# Substitutions in a nanobody against a phage tail assembly protein

A histidine on one of the target's helices is the landmark of this site. In the starting model, the binder brings both hydrophobic side chains and a carboxylate up to its ring. The target is a phage tail assembly protein from Pseudomonadaceae, possibly a single domain of it, and the binder is a nanobody of 121 residues.

Target sequence: MAEPLSFTLKFPFKNAAGDTISKLPIKRLKRKDISAAQTHTKDEAAMEDILVAKLLGITIEDLVEFDIADSKLATEVLREMANGGDLAAVLGRGAVAGAEAAAV

Starting binder: DVQLQESGGGSVQAGGSLTLSCTASGLTKNIAAMGWYRQAPGKERELIATIFSTGKTEYKDSVQGRFIITRDNTGDNTKSTVTLQMNRLKPEDTAVYYCNTFDLEDMEDTWGQGTRVTVSS

Predicted structure:
Amino acid sequence: MAEPLSFTLKFPFKNAAGDTISKLPIKRLKRKDISAAQTHTKDEAAMEDILVAKLLGITIEDLVEFDIADSKLATEVLREMANGGDLAAVLGRGAVAGAEAAAV
Amino acid sequence: DVQLQESGGGSVQAGGSLTLSCTASGLTKNIAAMGWYRQAPGKERELIATIFSTGKTEYKDSVQGRFIITRDNTGDNTKSTVTLQMNRLKPEDTAVYYCNTFDLEDMEDTWGQGTRVTVSS
Repeated sequence: MAEPLSFTLKFPFKNAAGDTISKLPIKRLKRKDISAAQTHTKDEAAMEDILVAKLLGITIEDLVEFDIADSKLATEVLREMANGGDLAAVLGRGAVAGAEAAAV
Repeated sequence: DVQLQESGGGSVQAGGSLTLSCTASGLTKNIAAMGWYRQAPGKERELIATIFSTGKTEYKDSVQGRFIITRDNTGDNTKSTVTLQMNRLKPEDTAVYYCNTFDLEDMEDTWGQGTRVTVSS
């Protein structure tokens, strides 16, 4: 079976409920998800938050606590998913950057 | 299951005010937003005010500055009361008003039964 893709935060954190947000399974979005988000907001940033929270299976309250590096990567995942692109490649770019830093 | 009960509808003269209330139960952490829609006779239901789980609010232009959505921030996480304060009402605000929740788990809405607001000249 295909291995599920996961989003791993560079900067994990504990949310207000005491849960550690660190590694999140990725869910693909469907047209109905886009339509639902568009019905609820005209603000592009709010719509992006809804869709990113959905694809990561988290609340918006947790998403707004992401480090800006993790937030940027999450947005890139959404864009790549919309283009039908290689999500593993996008996620690997983040991991490779971290590994290079460890070579000192 | 989410259950919603609206109250506060009625008749008012133009320029008046009304407060709508929605008591909600069965809420989960996946509820991303609660809000108010309205449907005037012969028109489609329209979103007029939203309050997100973060506390951020958003309004349709036609009600911006006149309507205020609030949500209680206390008590049981499965229950909430959402309020719509409607000021400087116009005859064009005449509609059935529906309370709504939006759930991220299935990206679906739940609707109340509606409460009727009539604004006369």

Every complex here is a model, and every outcome is a prediction drawn from it, with nothing measured. Residues are numbered sequentially along each chain, without an antibody numbering scheme. Each variant is made from, and compared with, the best design so far, called the working design.

## E to T at position 58 and D to E at position 109

The binder's E58, in CDR2, lies against target T41 and hydrogen bonds to it and to the backbone of K42, close to the like charge of target D43. The binder's D109, in CDR3, hydrogen bonds to the landmark histidine, H40.

The variant ranks far worse, and neither new side chain can be placed reliably. Shortening one polar side chain and lengthening the other may spoil the hydrogen bond geometry, but their effects cannot be separated.

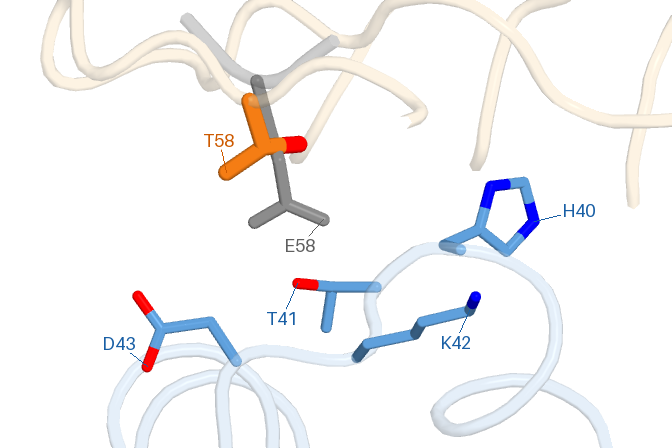
E to T at position 58, with the old side chain in gray, the new one in orange, and target H40, T41, K42 and D43 in blue. The close-ups each come from a single predicted structure, whose polar contacts are dashed; a bond that most other predictions lack is treated as absent in the text.

## E to L at position 58

Here the glutamate that bonds to target T41 and K42 is replaced on its own. The result is a predicted loss.

L58 rests against target D43 without those hydrogen bonds, while binder F52 and T54 gain contact with target I50 and V64, respectively. The bonds seem to be worth more than the added packing and the relief from a neighboring negative charge.

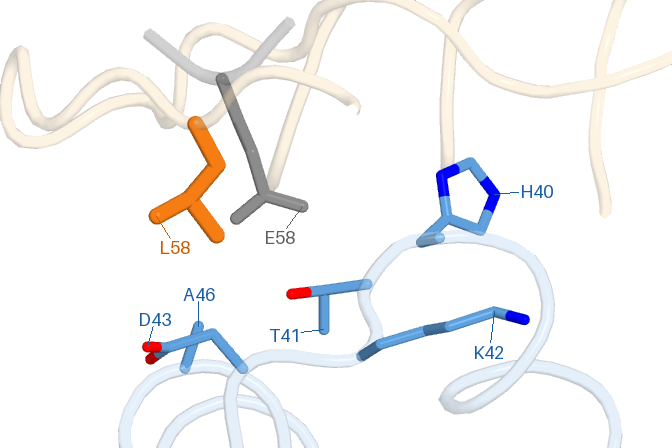
E to L at position 58, beside target H40, T41, K42, D43 and A46.

## F to E at position 52

The binder's F52, in CDR2, only grazes target H40, T41 and I50. With glutamate there, the design comes out far behind in the prediction and has no dependable binding pose. The ring may shield a partly hydrophobic surface where a charge is costly to bury.

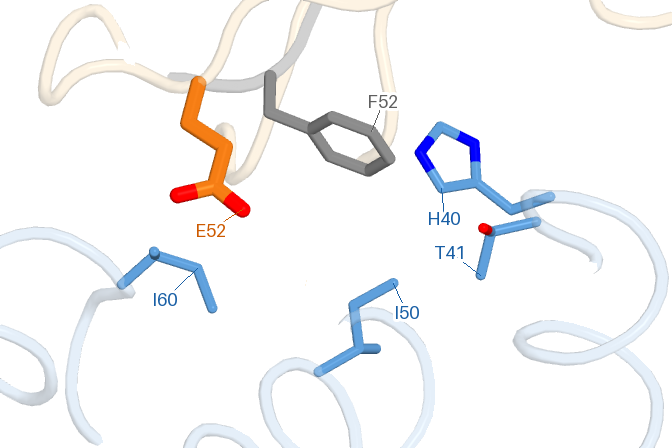
F to E at position 52, with target H40, T41, I50 and I60.

## D to N at position 109

This substitution keeps the size of the aspartate that bonds to target H40 but removes its charge. It brings a large predicted loss, and the model no longer settles on a pose. Asparagine can also form hydrogen bonds, so the result suggests that the histidine favors a negatively charged partner.

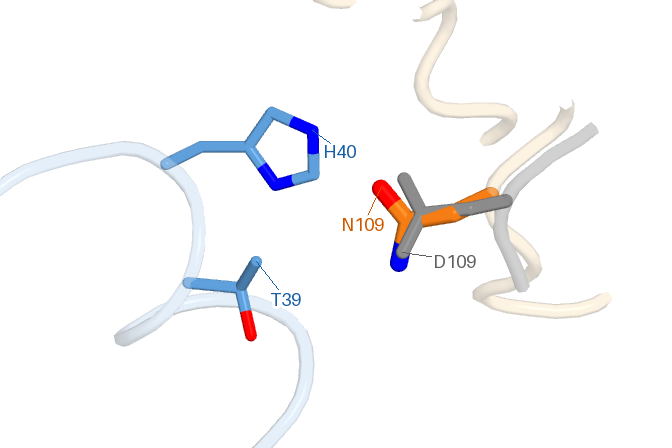
D to N at position 109, near target T39 and H40.

## S to V at position 53 and L to V at position 104

In CDR2, the binder's S53 makes slight contact with target I60 and E61. In CDR3, L104 hydrogen bonds through its backbone to target K54. The pair ranks better, and both valines enter the working design.

V53 sits snugly against I60 and E61. V104 no longer shows the hydrogen bond and merely brushes target I50, A53, K54, I58 and I60. Better hydrophobic cover of I60 is a plausible reason, though neither substitution is tested alone.

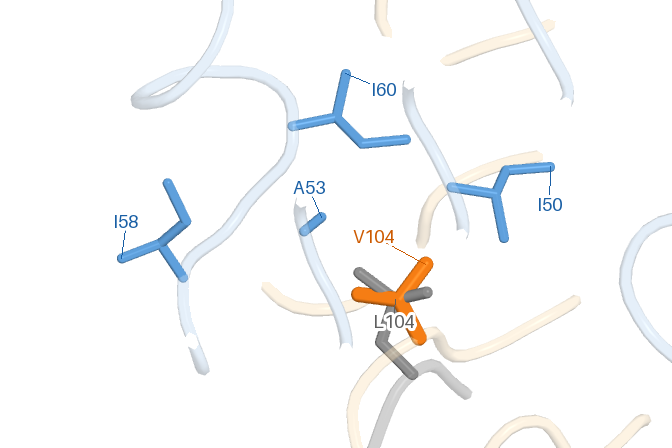
L to V at position 104, among target I50, A53, I58 and I60.

## K to Y at position 29

The binder's K29, in CDR1, leans on target T59. Tyrosine comes out behind in the prediction, keeping only a faint contact with that threonine. A rigid, neutral ring probably suits this spot less than a flexible positive side chain, given the acidic target residues nearby.

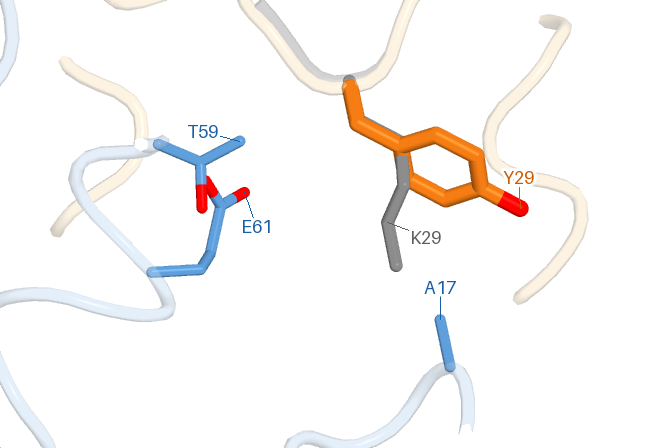
K to Y at position 29, with target A17, T59 and E61.

## A to S at position 32

The binder's A32, also in CDR1, just reaches target I60. Adding a hydroxyl makes the design rank far worse.

S32 touches I60 just as lightly, and binder D61 even gains a salt bridge to target K42, so the contacts do not explain the loss. A polar group may be unwelcome beside the isoleucine.

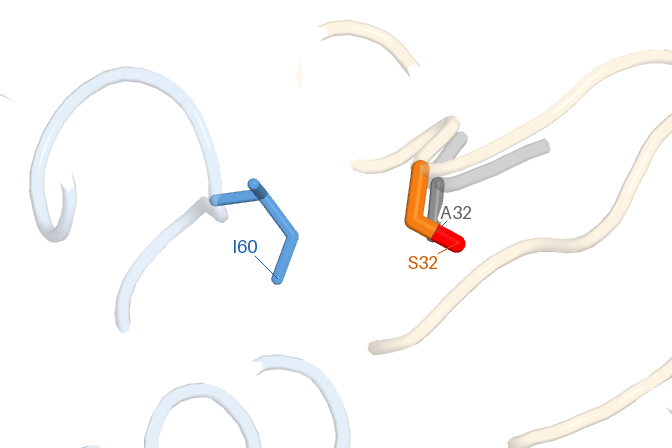
A to S at position 32, next to target I60.

## F to Y at position 102

The binder's F102, in CDR3, nestles against target A36, H40 and I50. Tyrosine produces a large predicted loss and leaves the pose uncertain. The only addition is a hydroxyl, which may find neither room nor a bonding partner in this mostly nonpolar patch.

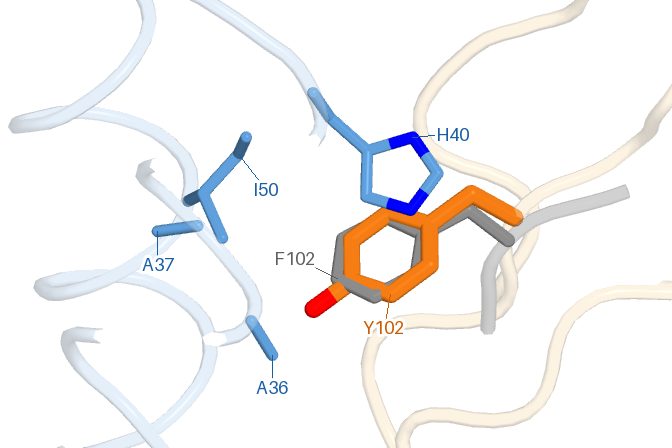
F to Y at position 102, with target A36, A37, H40 and I50.

## F to I at position 102

The ring that meets target A36, H40 and I50 now gives way to a branched aliphatic side chain. This variant also falls far behind in the prediction, with no reliable pose. Hydrophobicity alone appears insufficient, since isoleucine lacks the reach and flat face of phenylalanine.

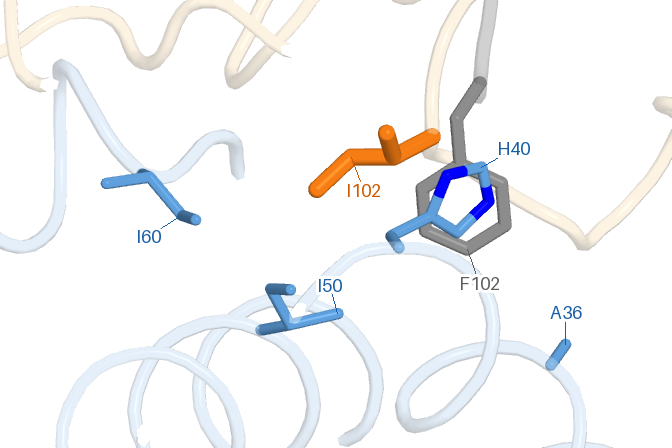
F to I at position 102, with target A36, H40, I50 and I60.

## V to Y at position 53 and F to A at position 102

Binder V53, which contacts target I60 and E61, grows larger, while F102 loses the ring it sets against A36, H40 and I50. The combination ranks far worse and cannot be positioned with confidence. Removing the ring could suffice, judging by the other substitutions at 102, but the tyrosine may contribute too.

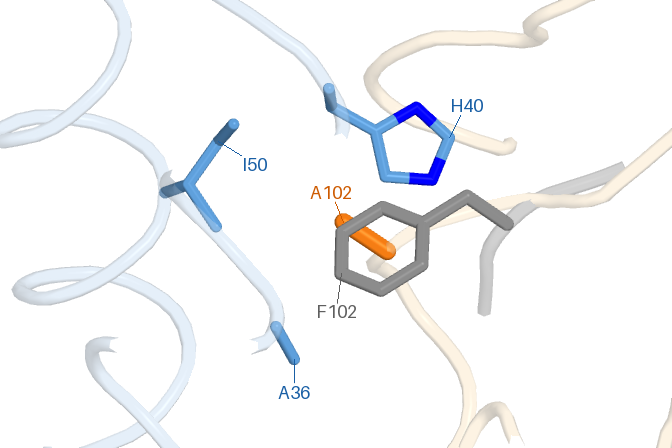
F to A at position 102, facing target A36, H40 and I50.

## F to P at position 52

In the working design, binder F52 rests on target T41. The predicted loss with proline is large.

P52 holds no lasting contact with the target. Binder K56 also loses its packing and salt bridge with target D43, although binder T54 gains contact with I60. Proline may distort CDR2, and like glutamate it removes the ring that covers this surface.

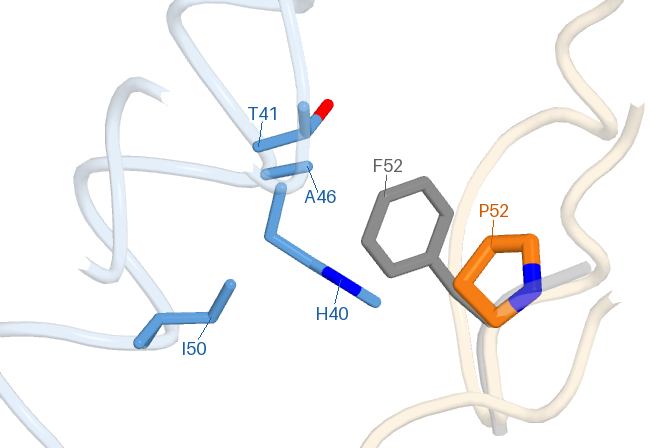
F to P at position 52, with target H40, T41, A46 and I50.

## K to H at position 56

The binder's K56, in CDR2, lies along target D43 and forms a salt bridge with it. Histidine comes out ahead in the prediction and joins the working design.

H56 stays against D43 without the salt bridge, so the contacts offer no clear explanation. One possibility is that a compact ring gives up less freedom on binding than a flexible lysine.

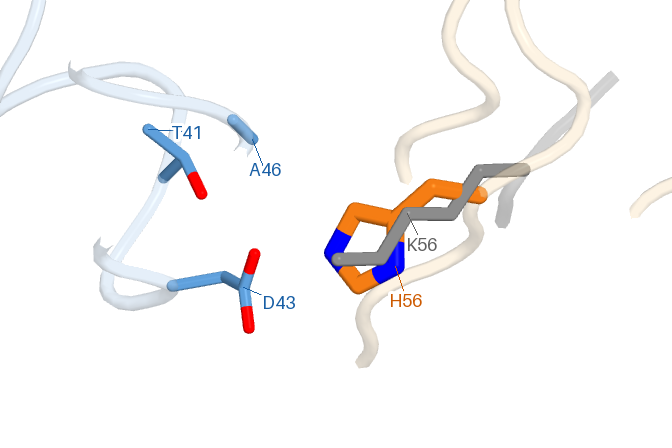
K to H at position 56, near target T41, D43 and A46.

## V to R at position 53

The valine against target I60 and E61 is exchanged for a long, positive side chain. The variant ranks far worse.

R53 leaves I60 and only skims E61, forming no salt bridge, and binder K29 loses its contact with target T59. The position seems to favor compact hydrophobic packing, despite the nearby acid.

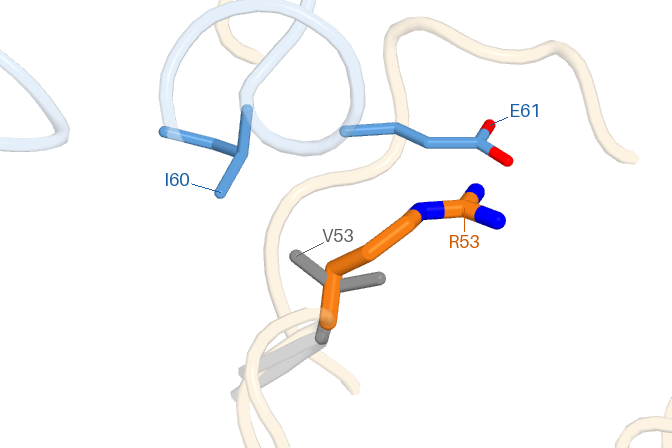
V to R at position 53, beside target I60 and E61.

## K to R at position 29

This substitution keeps the positive charge of the lysine that leans on target T59. It yields a predicted gain and is carried forward.

R29 lies against target A17 and forms salt bridges with target E61 and D62. Its longer reach and broad guanidinium group probably engage acids that neither lysine nor tyrosine bridges.

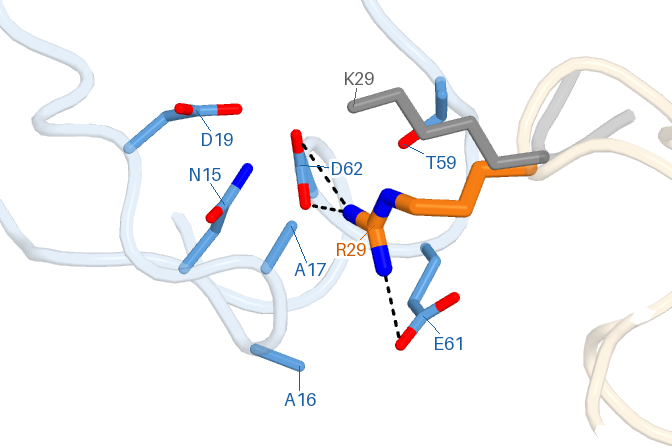
K to R at position 29, with target N15, A16, A17, D19, T59, E61 and D62.

## F to T at position 102

Binder F102, set against target A36, H40 and I50, is replaced by a small polar residue. The design comes out far behind in the prediction, again without a trustworthy pose. Threonine likely leaves the patch underfilled while adding a hydroxyl to it.

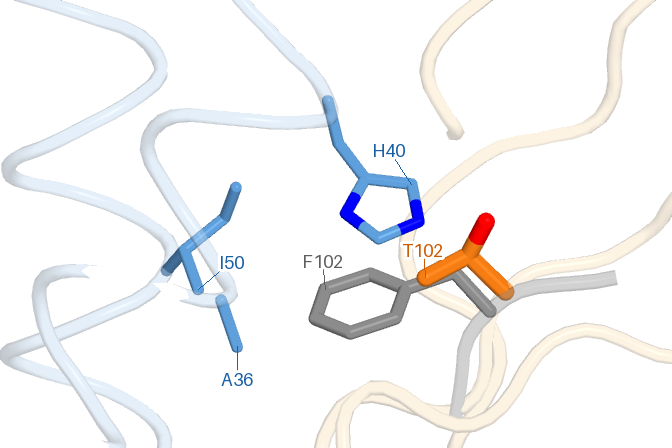
F to T at position 102, with target A36, H40 and I50.

## R to K at position 29 and T to S at position 50

Binder R29 contacts target A17 and bridges to E61 and D62, while binder T50, in CDR2, lightly touches target H40. Together the substitutions rank worse, so the working design stands.

K29 returns to target T59 without the salt bridges. S50 still grazes H40, and binder F52 trades its contact with H40 for target A46. The lost bridges fit the earlier comparison of lysine and arginine, but the serine's share is unknown.

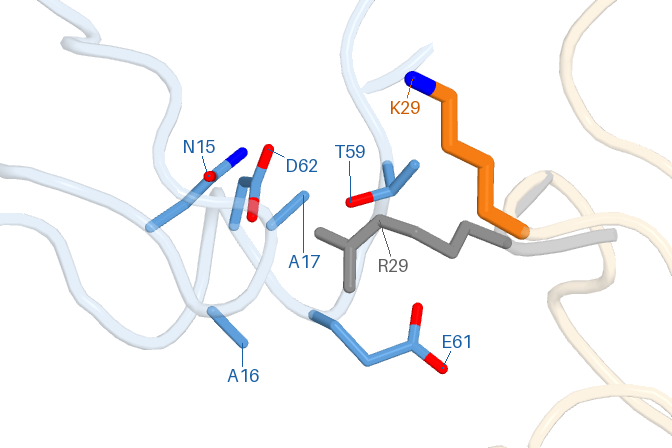
R to K at position 29, with target N15, A16, A17, T59, E61 and D62.

## The resulting design and what the target favors

The best design carries K to R at position 29, S to V at position 53, K to H at position 56 and L to V at position 104. It ranks far better than the start, and its interface is modeled with confidence.

Final binder: DVQLQESGGGSVQAGGSLTLSCTASGLTRNIAAMGWYRQAPGKERELIATIFVTGHTEYKDSVQGRFIITRDNTGDNTKSTVTLQMNRLKPEDTAVYYCNTFDVEDMEDTWGQGTRVTVSS

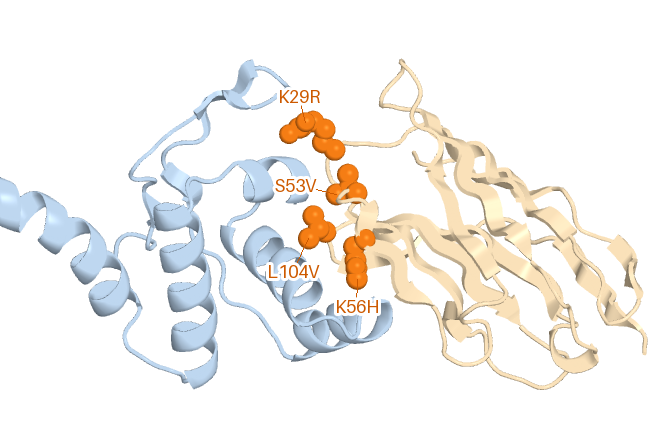
The whole final complex, with the target in pale blue, the binder in pale orange and the side chains that differ from the start as orange spheres.

The predictions favor a close hydrophobic fit around target A36, H40 and I50. Binder position 102 wants phenylalanine, as tyrosine, isoleucine and threonine each bring large predicted losses. Binder F52 covers target H40, T41 and I50, and neither glutamate nor proline replaces it. Binder L47 and M107 extend this packing and the backbone of E105 bonds to target K54, though these positions are untested.

Around that core, the models favor aspartate at binder position 109 for target H40, glutamate at 58 for T41 and the K42 backbone, and arginine at 29 for E61 and D62. Histidine at 56 outranks lysine beside target D43, so a salt bridge is not always the better choice.

Near target I60, the preference is for small nonpolar side chains: alanine at binder position 32 and valine at 53, the latter adopted together with valine at 104. The predictions argue against adding a hydroxyl at 32 or 102, placing arginine at 53, or removing the carboxylates at 58 and 109.